# Nanobody variants against a Clavibacter ATP-binding protein

The target is an ATP-binding protein from Clavibacter.

Target sequence, possibly a single domain: MTETTRSLTLQSPPDDVDAVHELVAGLWDERPDVGELDRMAFETALVELASNVIEHAGGGQGVTCVVSVTVDGGTMSARLRDGSEPGDFRLAPREMPGVDAESGRGLAMVQLLCDELTYERVGEENVWSVRRTRSEPEAP

Starting nanobody, numbered sequentially along the chain: QLQLVESGGGLVQAGGSMRLSCAASGTIIGYVTGWHRQAPGKQRELVAKIKGETPKYDDSVKGRFTISRDNTKNTVYLQMNSLKVEDTAVYYCAALVLDGRLLLYWGQGTQVTVSS

Here is the predicted structure of the unmutated complex.
């Protein structure tokens, strides 16, 4: 029943994925009930997503991304929103955004760690969403 | 170093069935294991995964594919029923462990071809 949400505006440059580590460190301080394996899994997935957002921003033009993370008794979720242009990739309606071999391995890892990984273009924003069911959910 | 070897792929007619196996060189207890696939010109996508005894499936295969594993044989299976031409892809076995650090292992892949 208890839900905790934290948010961060990441501006790269100069920010990098260390800002994400700091965000989730604060989350764990507020939610000491989240087990270490869930922390590592979620933090890894979030770092991989943030890295993709930074790299997708078209040759270092820079990006501003709002990262929101939510933990409750049974799930952990995150949303990354940025106002960058879509990449040069052509996307089929049913496919994830185009990825190179290196990026593809990172997203494959997120798909193994999490129950859902989605990408949508909503208005002028790219929106990444991820959800993971906790291994040791909070007792009711 | 965990090694993963896929087998069981090949040619099958639409509507048919096929079972893929992924033999691991060591214990997979505590791993999240699963199958991804990659069709020509497409991105690699998750098909199914299993953590402990709890399976999860991509919507495109739900109800048709079943993932399972045998911890005594260190083997992960993917039973594929009611196969469709769009299931044609190279199927990759994956194993992930979180034990103080993240370790991800991939197999070499096995081709599945569904003919109409």
């Amino acid at each position: 029943m208890t839900e905790t949400t934290r948010s961060l505006t990441l501006q790269s440059p100069p920010d990098d994925v260390d800002a994400v580590h700091e965000l989730v460190a604060g989350l764990w301080d507020e939610r000491p009930d989240v087990g270490e394996l869930d922390r590592m899994a979620f933090e890894t997935a979030l770092v991989e997503l943030a890295s993709n957002v930074i790299e997708h921003a078209g040759g270092g033009q820079g990006v501003t991304c709002v990262v929101s993370v939510t933990v409750d008794g049974g799930t952990m979720s995150a949303r990354l929103r940025d106002g960058s242009e879509p990449g040069d990739f052509r996307l089929a309606p049913r496919e994830m955004p185009g990825v190179d071999a290196e990026s593809g391995r990172g997203l494959a890892m997120v798909q193994l760690l999490c129950d859902e990984l989605t990408y949508e273009r909503v208005g002028e924003e790219n929106v990444w969403s991820v959800r993971r069911t906790r291994s040791e959910p909070e007792a009711p | 170093q965990l090694q993963l070897v896929e087998s069981g792929g090949g040619l099958v007619q639409a509507g048919g069935s096929m079972r893929l196996s992924c033999a691991a060189s060591g214990t997979i207890i505590g791993y999240v294991t699963g199958w991804h696939r990659q069709a020509p010109g497409k991105q690699r996508e998750l098909v199914a995964k299993i953590k402990g005894e709890t399976p999860k499936y991509d919507d495109s295969v739900k109800g048709r594919f079943t993932i399972s594993r045998d911890n005594t044989k260190n083997t992960v299976y993917l039973q594929m029923n009611s196969l469709k031409v769009e299931d044609t892809a190279v199927y990759y076995c994956a194993a992930l462990v979180l034990d103080g650090r993240l370790l991800l292992y991939w197999g070499q892949g096995t081709q599945v071809t569904v003919s109409s």

All structures and binding outcomes here are computed predictions, not measurements.

## Around target Leu112

The first mutant changes the nanobody's alanine 94 to aspartate, at the base of CDR3, and the modelled interaction stays about the same. Ala94 only grazes target Leu112, whereas Asp94 rests against it. In a shifted pose, binder Val32 also reaches Leu112 and binder His36 hydrogen-bonds to target Gln111, while binder Gln43 leaves target Val99. These gains may offset the cost of placing a charge beside a leucine. The starting design remains the template, the best design so far and the basis of the next mutant.

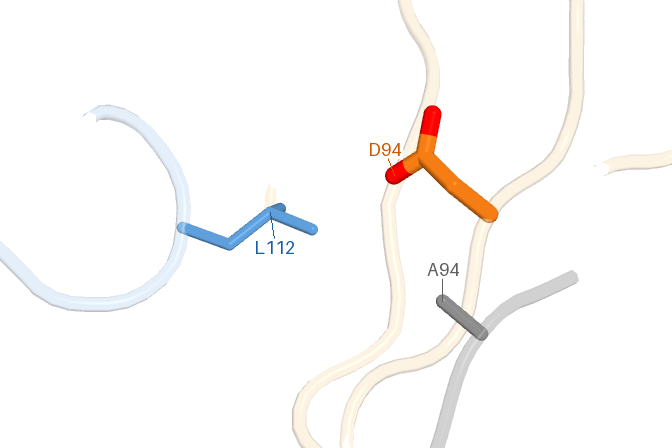
Alanine 94 to aspartate beside target Leu112, with the old side chain gray, the new one orange and target residues blue. These views use one predicted model apiece and draw its polar contacts as dashes; some don't hold up in repeat predictions, and the text doesn't count them.

Mutating lysine 49 to serine in CDR2 and aspartate 99 to tyrosine in CDR3 weakens the modelled interaction. Lys49 lies against target Leu112 and hydrogen-bonds to the backbone of Gln111, Leu112 and Cys114, while Asp99 has no consistent partner. The mutant cannot be placed reliably, so its contacts are unknown. Serine is probably too short to replace the lysine's bonds, though the two mutations are not tested separately.

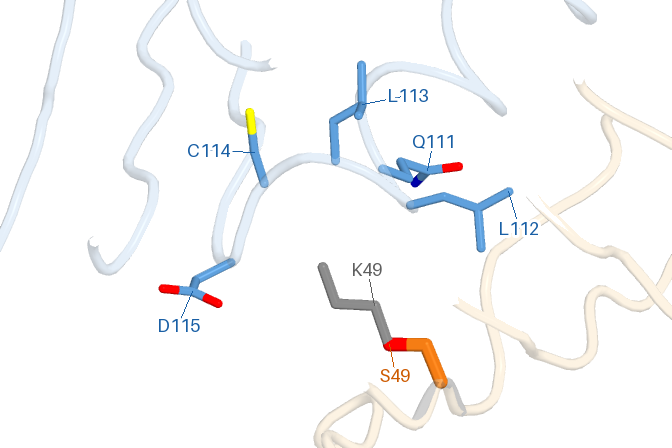
Lysine 49 to serine, overlaid on the template's pose, with target residues Gln111 through Asp115.

## CDR3 and the target helices

With leucine 102 to phenylalanine in CDR3, the modelled interaction gets much stronger. Leu102 contacts target Thr44, but Phe102 spans Met40, Ala41 and Thr44 on one helix and Met109 and Leu113 on another. The broad ring appears to fill a largely hydrophobic groove between them. The pose also moves, bringing binder Val32 onto target Leu112 and binder His36 onto target Ala108, and parting binder Gln43 from target Val99. This mutant becomes the template.

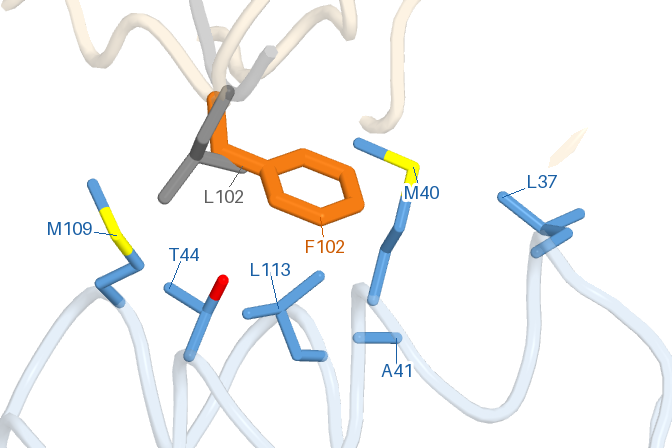
Leucine 102 to phenylalanine among target Leu37, Met40, Ala41, Thr44, Met109 and Leu113.

## CDR1, CDR2 and the target strands

In CDR1, isoleucine 28 to glycine and isoleucine 29 to valine together strengthen the modelled interaction. Neither position holds a lasting contact before or after, so the effect is probably indirect, perhaps through the shape of the loop. As the pose shifts, nearby Tyr31 settles against target Leu37 and Leu113 and hydrogen-bonds to Arg132. That seems to outweigh binder His36 leaving target Ala108 and binder Leu104 leaving target Met109. Both mutations are carried forward.

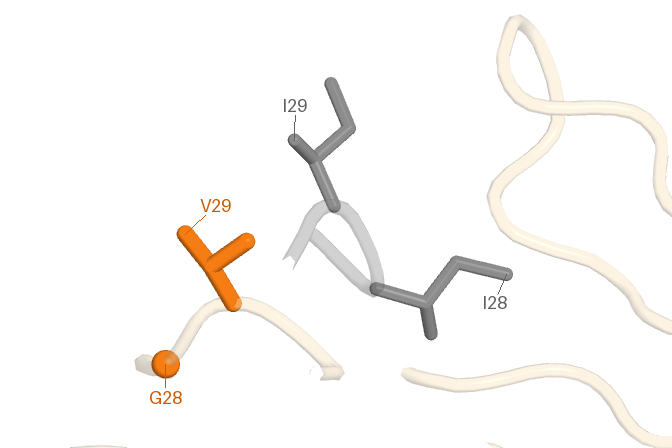
Isoleucine 28 to glycine and isoleucine 29 to valine, with the old binder overlaid on the new pose and no target residue near enough to draw.

Changing lysine 51 to serine in CDR2 makes little difference to the modelled interaction. Lys51 sits near target Arg132, another positive charge, and Ser51 has no regular contact. Removing a repulsion might be expected to help, but a flexible lysine may pay little for that proximity. The template keeps Lys51.

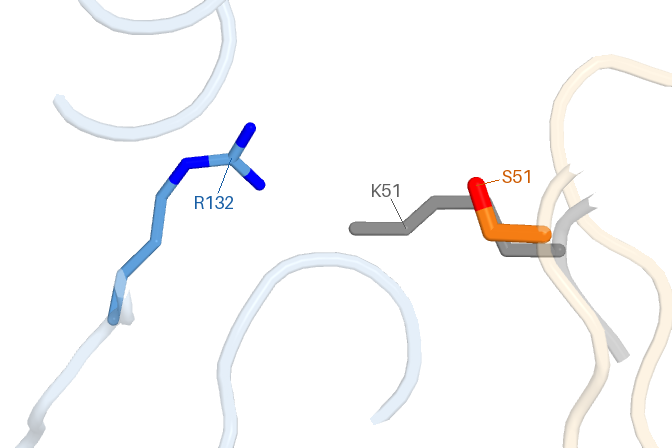
Lysine 51 to serine, shown with target Arg132.

The CDR2 mutations lysine 49 to methionine and lysine 56 to asparagine leave the modelled interaction much weaker. In an altered pose, Met49 still leans on target Leu112 but has no amino group to donate to the backbone of Gln111, Leu112 and Cys114. Lys56 forms a salt bridge with target Asp115 in the template, and Asn56 merely brushes that residue. Either polar loss, or both, could account for the result.

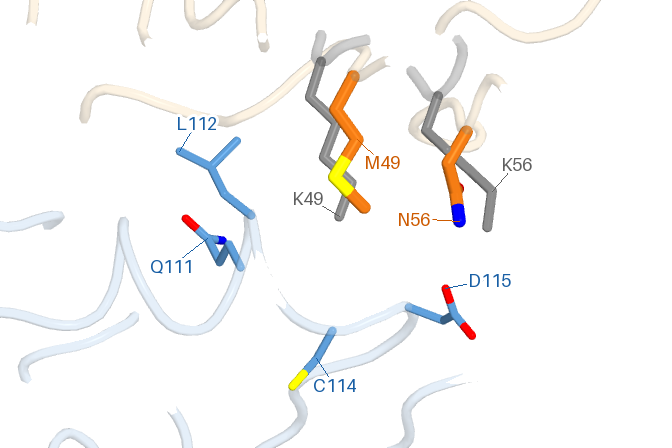
Lysine 49 to methionine and lysine 56 to asparagine, with target Gln111, Leu112, Cys114 and Asp115.

## The surface from target Met40 to Leu113

Reverting phenylalanine 102 to leucine sharply weakens the modelled interaction. In this template the ring touches target Met40, Ala41 and Leu113. Leucine keeps Met40 and Leu113 and trades Ala41 for Thr44, while binder Arg44 picks up target Met96. The partners are similar, so the difference probably lies in how fully each side chain occupies the groove. Phe102 stays.

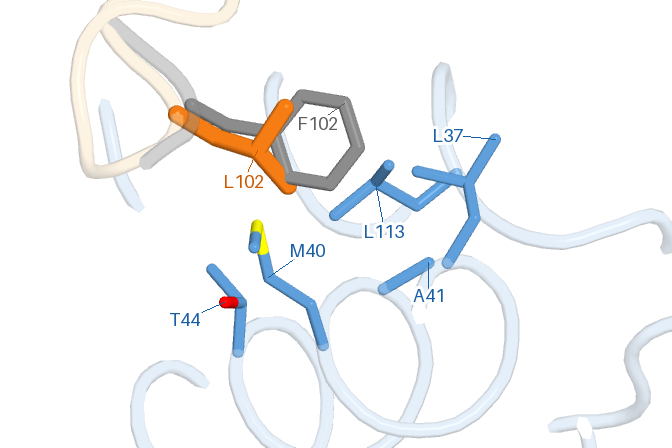
Phenylalanine 102 to leucine among target Leu37, Met40, Ala41, Thr44 and Leu113.

When leucine 96 to lysine is paired with tyrosine 105 to alanine, both in CDR3, the modelled interaction gets far weaker. Leu96 nestles among target Met109, Leu112 and Leu113, whereas Tyr105 makes no persistent contact. No dependable pose emerges for the mutant. Burying a charge in that nonpolar patch is the likelier cause, although Tyr105 could also help support the loop.

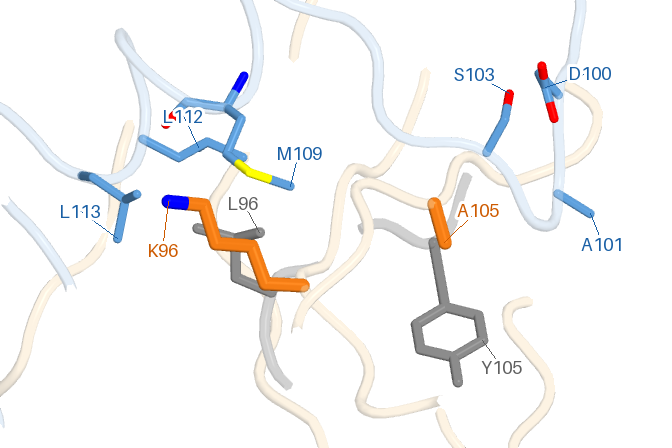
Leucine 96 to lysine and tyrosine 105 to alanine, overlaid on the template's pose, with target residues including Met109, Leu112 and Leu113.

Alanine 94 to isoleucine with phenylalanine 102 to alanine also gives a much weaker modelled interaction. Ile94 meets target Leu112 more fully than alanine does, but Ala102 touches only Met109, giving up Met40, Ala41 and Leu113. Binder Leu98 gains target Leu37, while binder Tyr31 loses target Leu113. Target Leu112 also loses its contact with binder His36 and its backbone bond to binder Lys49. An emptied groove may be loosening the surrounding interface, though the bulkier Ile94 could contribute.

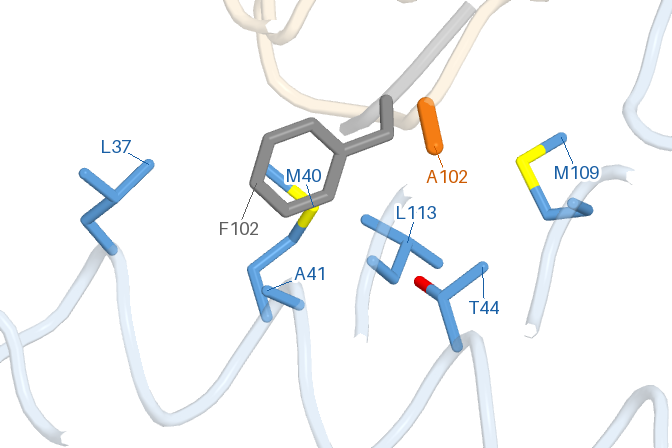
Phenylalanine 102 to alanine, with target Leu37, Met40, Ala41, Thr44, Met109 and Leu113.

The next mutant combines leucine 96 to tryptophan and arginine 101 to glycine, and the modelled interaction weakens greatly. In the template, Leu96 fits against target Met109, Leu112 and Leu113, and Arg101 just skims Met40. The mutant's placement is too uncertain to assign contacts. Tryptophan may be too large for the leucine's space, and glycine may make CDR3 more flexible right beside Phe102.

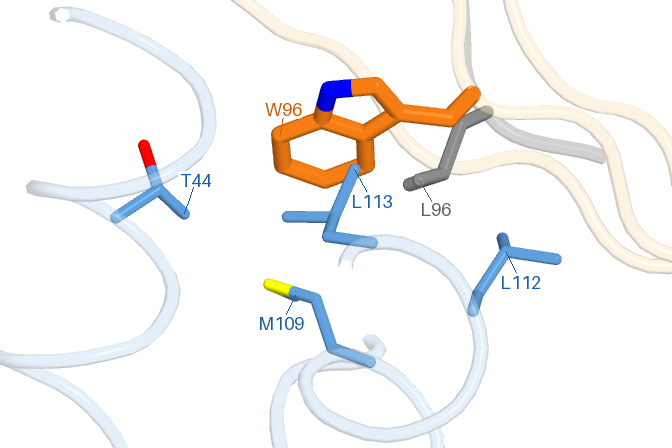
Leucine 96 to tryptophan, with target Thr44, Met109, Leu112 and Leu113.

After glycine 100 to arginine and phenylalanine 102 to asparagine, the modelled interaction is far weaker. Gly100 lightly touches target Met40, and Arg100 finds no stable partner. Asn102 contacts and hydrogen-bonds to target Thr44 but abandons the ring's nonpolar partners. Binder Leu98 and Leu104 gain target Ala41 and Met109 respectively, while binder Leu96 loses target Leu112. A hydrogen bond seems a poor exchange for aromatic packing, though replacing the glycine could also strain the loop.

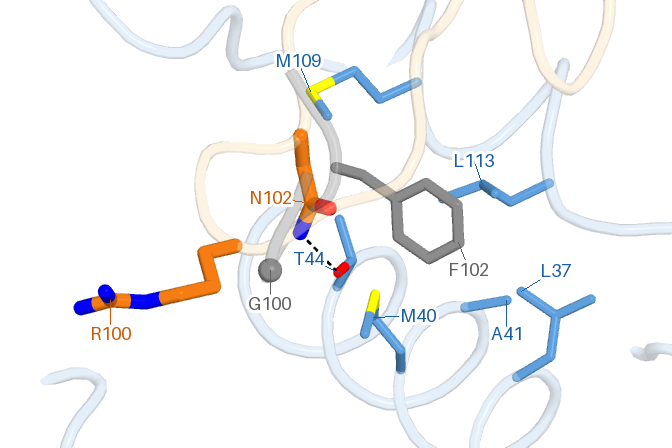
Phenylalanine 102 to asparagine and glycine 100 to arginine, with target residues including Met40, Ala41, Thr44 and Leu113.

Further along CDR3, leucine 104 to tyrosine weakens the modelled interaction. The leucine lies against the target's Gly104, whereas the tyrosine reaches target Arg105, Met109 and Leu112. Binder His36 gains a hydrogen bond to target Gln111, but binder Tyr31 comes away from target Leu113. The wider reach does not explain the decline, unless the larger ring gains it at the expense of the fit elsewhere.

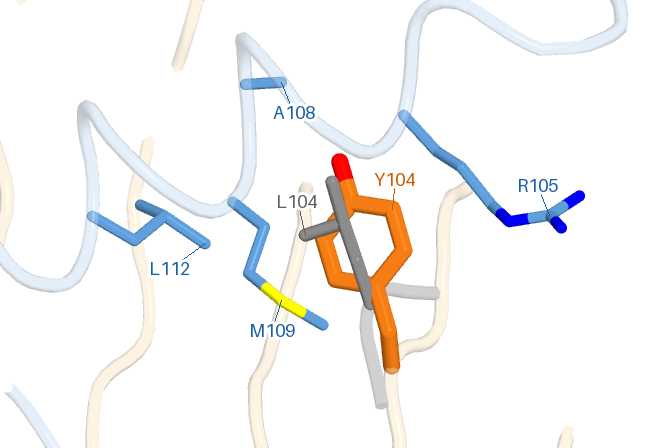
Leucine 104 to tyrosine, with the old binder overlaid on the new pose beside target Arg105, Ala108, Met109 and Leu112.

Glycine 34 to valine in CDR1, together with phenylalanine 102 to threonine, makes the modelled interaction much weaker. Gly34 sits at the edge of contact with target Leu112, and Phe102 covers target Met40, Ala41 and Leu113. The mutant has no trustworthy pose to compare. Threonine is probably too small and polar for the groove, and valine may crowd Leu112. The template is unchanged.

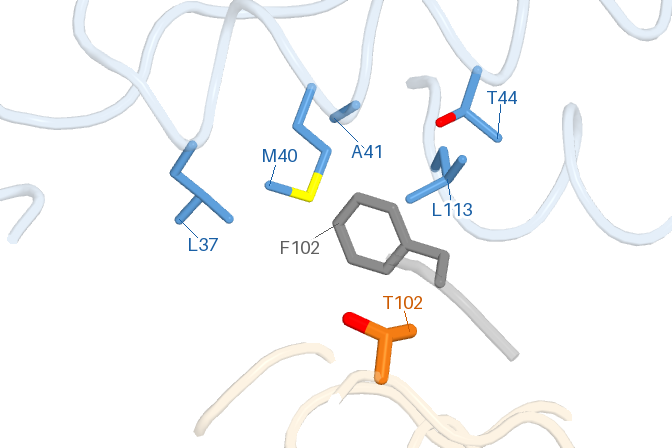
Phenylalanine 102 to threonine, overlaid on the template's pose, with target Leu37, Met40, Ala41, Thr44 and Leu113.

## The helix end at target Gln111 to Cys114

With tyrosine 31 to glutamine and lysine 49 to histidine, the modelled interaction gets far weaker. Gln31 scarcely reaches target Leu37 and loses the tyrosine's contact with Leu113 and bond to Arg132. His49 stays against target Leu112 but makes none of the lysine's backbone bonds. The pose shifts, taking binder Lys56 from its salt bridge with target Asp115 to the like-charged Arg131. Both mutations remove contacts, so both plausibly contribute.

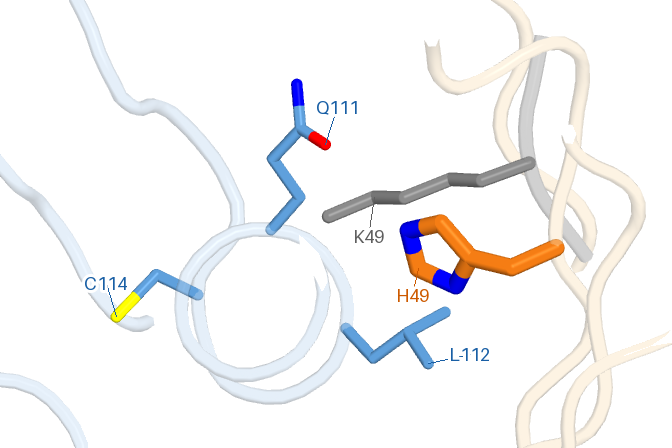
Lysine 49 to histidine, with target Gln111, Leu112 and Cys114.

On its own, valine 32 to phenylalanine in CDR1 weakens the modelled interaction by a wide margin. Val32 rests on target Leu112, while Phe32 meets Leu113 instead. Binder Tyr92 and Tyr105 gain target Pro97 and Ala101 respectively, without making up the difference. The space beside Leu112 apparently suits a compact side chain better than a ring.

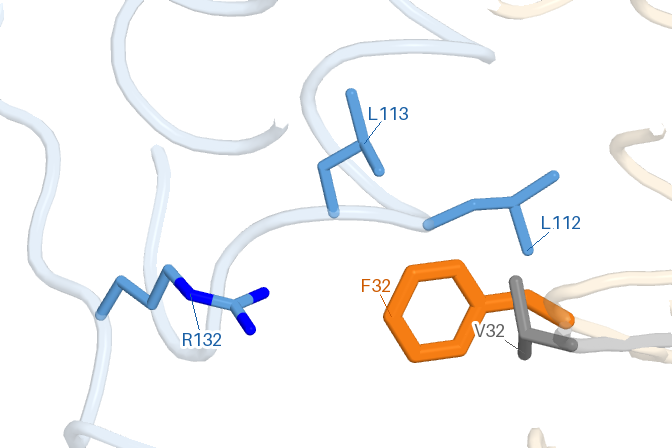
Valine 32 to phenylalanine, with target Leu112, Leu113 and Arg132.

Glycine 30 to proline in CDR1 and leucine 96 to valine in CDR3 produce a stronger modelled interaction. Position 30 has no sustained contact in either form, and Val96 keeps target Met109 and Leu112 while letting go of Leu113. The contacts alone do not explain the gain. Proline may steady the loop next to Tyr31, or valine may fit more comfortably, but neither is tested alone. Both mutations enter the template.

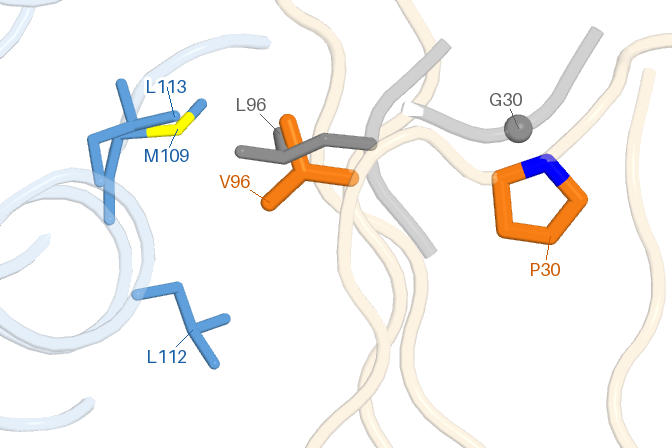
Leucine 96 to valine and glycine 30 to proline, with target Met109, Leu112 and Leu113.

Mutating lysine 49 to tryptophan and valine 96 to aspartate leaves the modelled interaction much weaker. In the template, Lys49 bonds to the target backbone at the helix end and Val96 sits on target Met109 and Leu112. The mutant's position is unresolved. Tryptophan presumably cannot reproduce the lysine's bonds, and aspartate would bring a charge to a nonpolar surface. Neither mutation is kept.

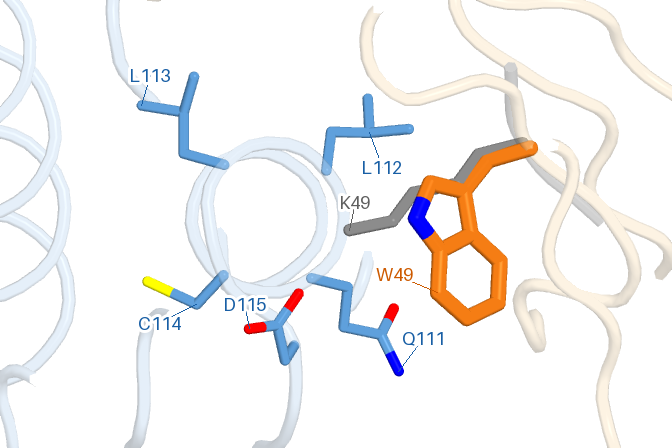
Lysine 49 to tryptophan, overlaid on the template's pose, with target residues Gln111 through Asp115.

## The whole interface

The best design carries isoleucine 28 to glycine, isoleucine 29 to valine, glycine 30 to proline, leucine 96 to valine and leucine 102 to phenylalanine. Its modelled interaction is much stronger than the starting design's, and its interface is predicted with confidence.

Final sequence: QLQLVESGGGLVQAGGSMRLSCAASGTGVPYVTGWHRQAPGKQRELVAKIKGETPKYDDSVKGRFTISRDNTKNTVYLQMNSLKVEDTAVYYCAAVVLDGRFLLYWGQGTQVTVSS

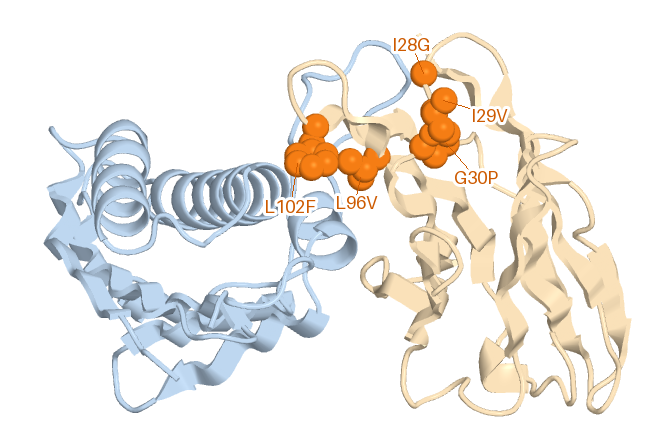
The final complex, with the target pale blue, the binder pale orange and side chains that differ from the start as orange spheres.

The predictions favor a hydrophobic core bordered by specific polar contacts. The clearest preference is for phenylalanine at binder position 102, which in the final design touches target Leu37, Met40, Ala41, Thr44, Met109 and Leu113. Leucine there is predicted to bind much more weakly, as are the double mutants carrying alanine, asparagine or threonine. Around target Leu112, compact nonpolar side chains are favored at binder positions 32 and 96. The binder's His36, Leu46, Leu98, Leu104 and Trp106 complete the packing.

At the border, the predictions favor keeping binder Lys49 for the target backbone at Gln111, Leu112 and Cys114, binder Lys56 for target Asp115, and binder Tyr31 for target Leu37, Leu113 and Arg132. They also favor Gly28, Val29 and Pro30 leading into Tyr31. All of these preferences rest on paired mutations, so each residue's share is uncertain.

The modelled results argue against large rings at binder positions 32 and 104 and, less directly, against charge or great bulk at 96 and replacement of Lys49. Aspartate at 94 and serine at 51 appear tolerated, but neither offers a predicted gain.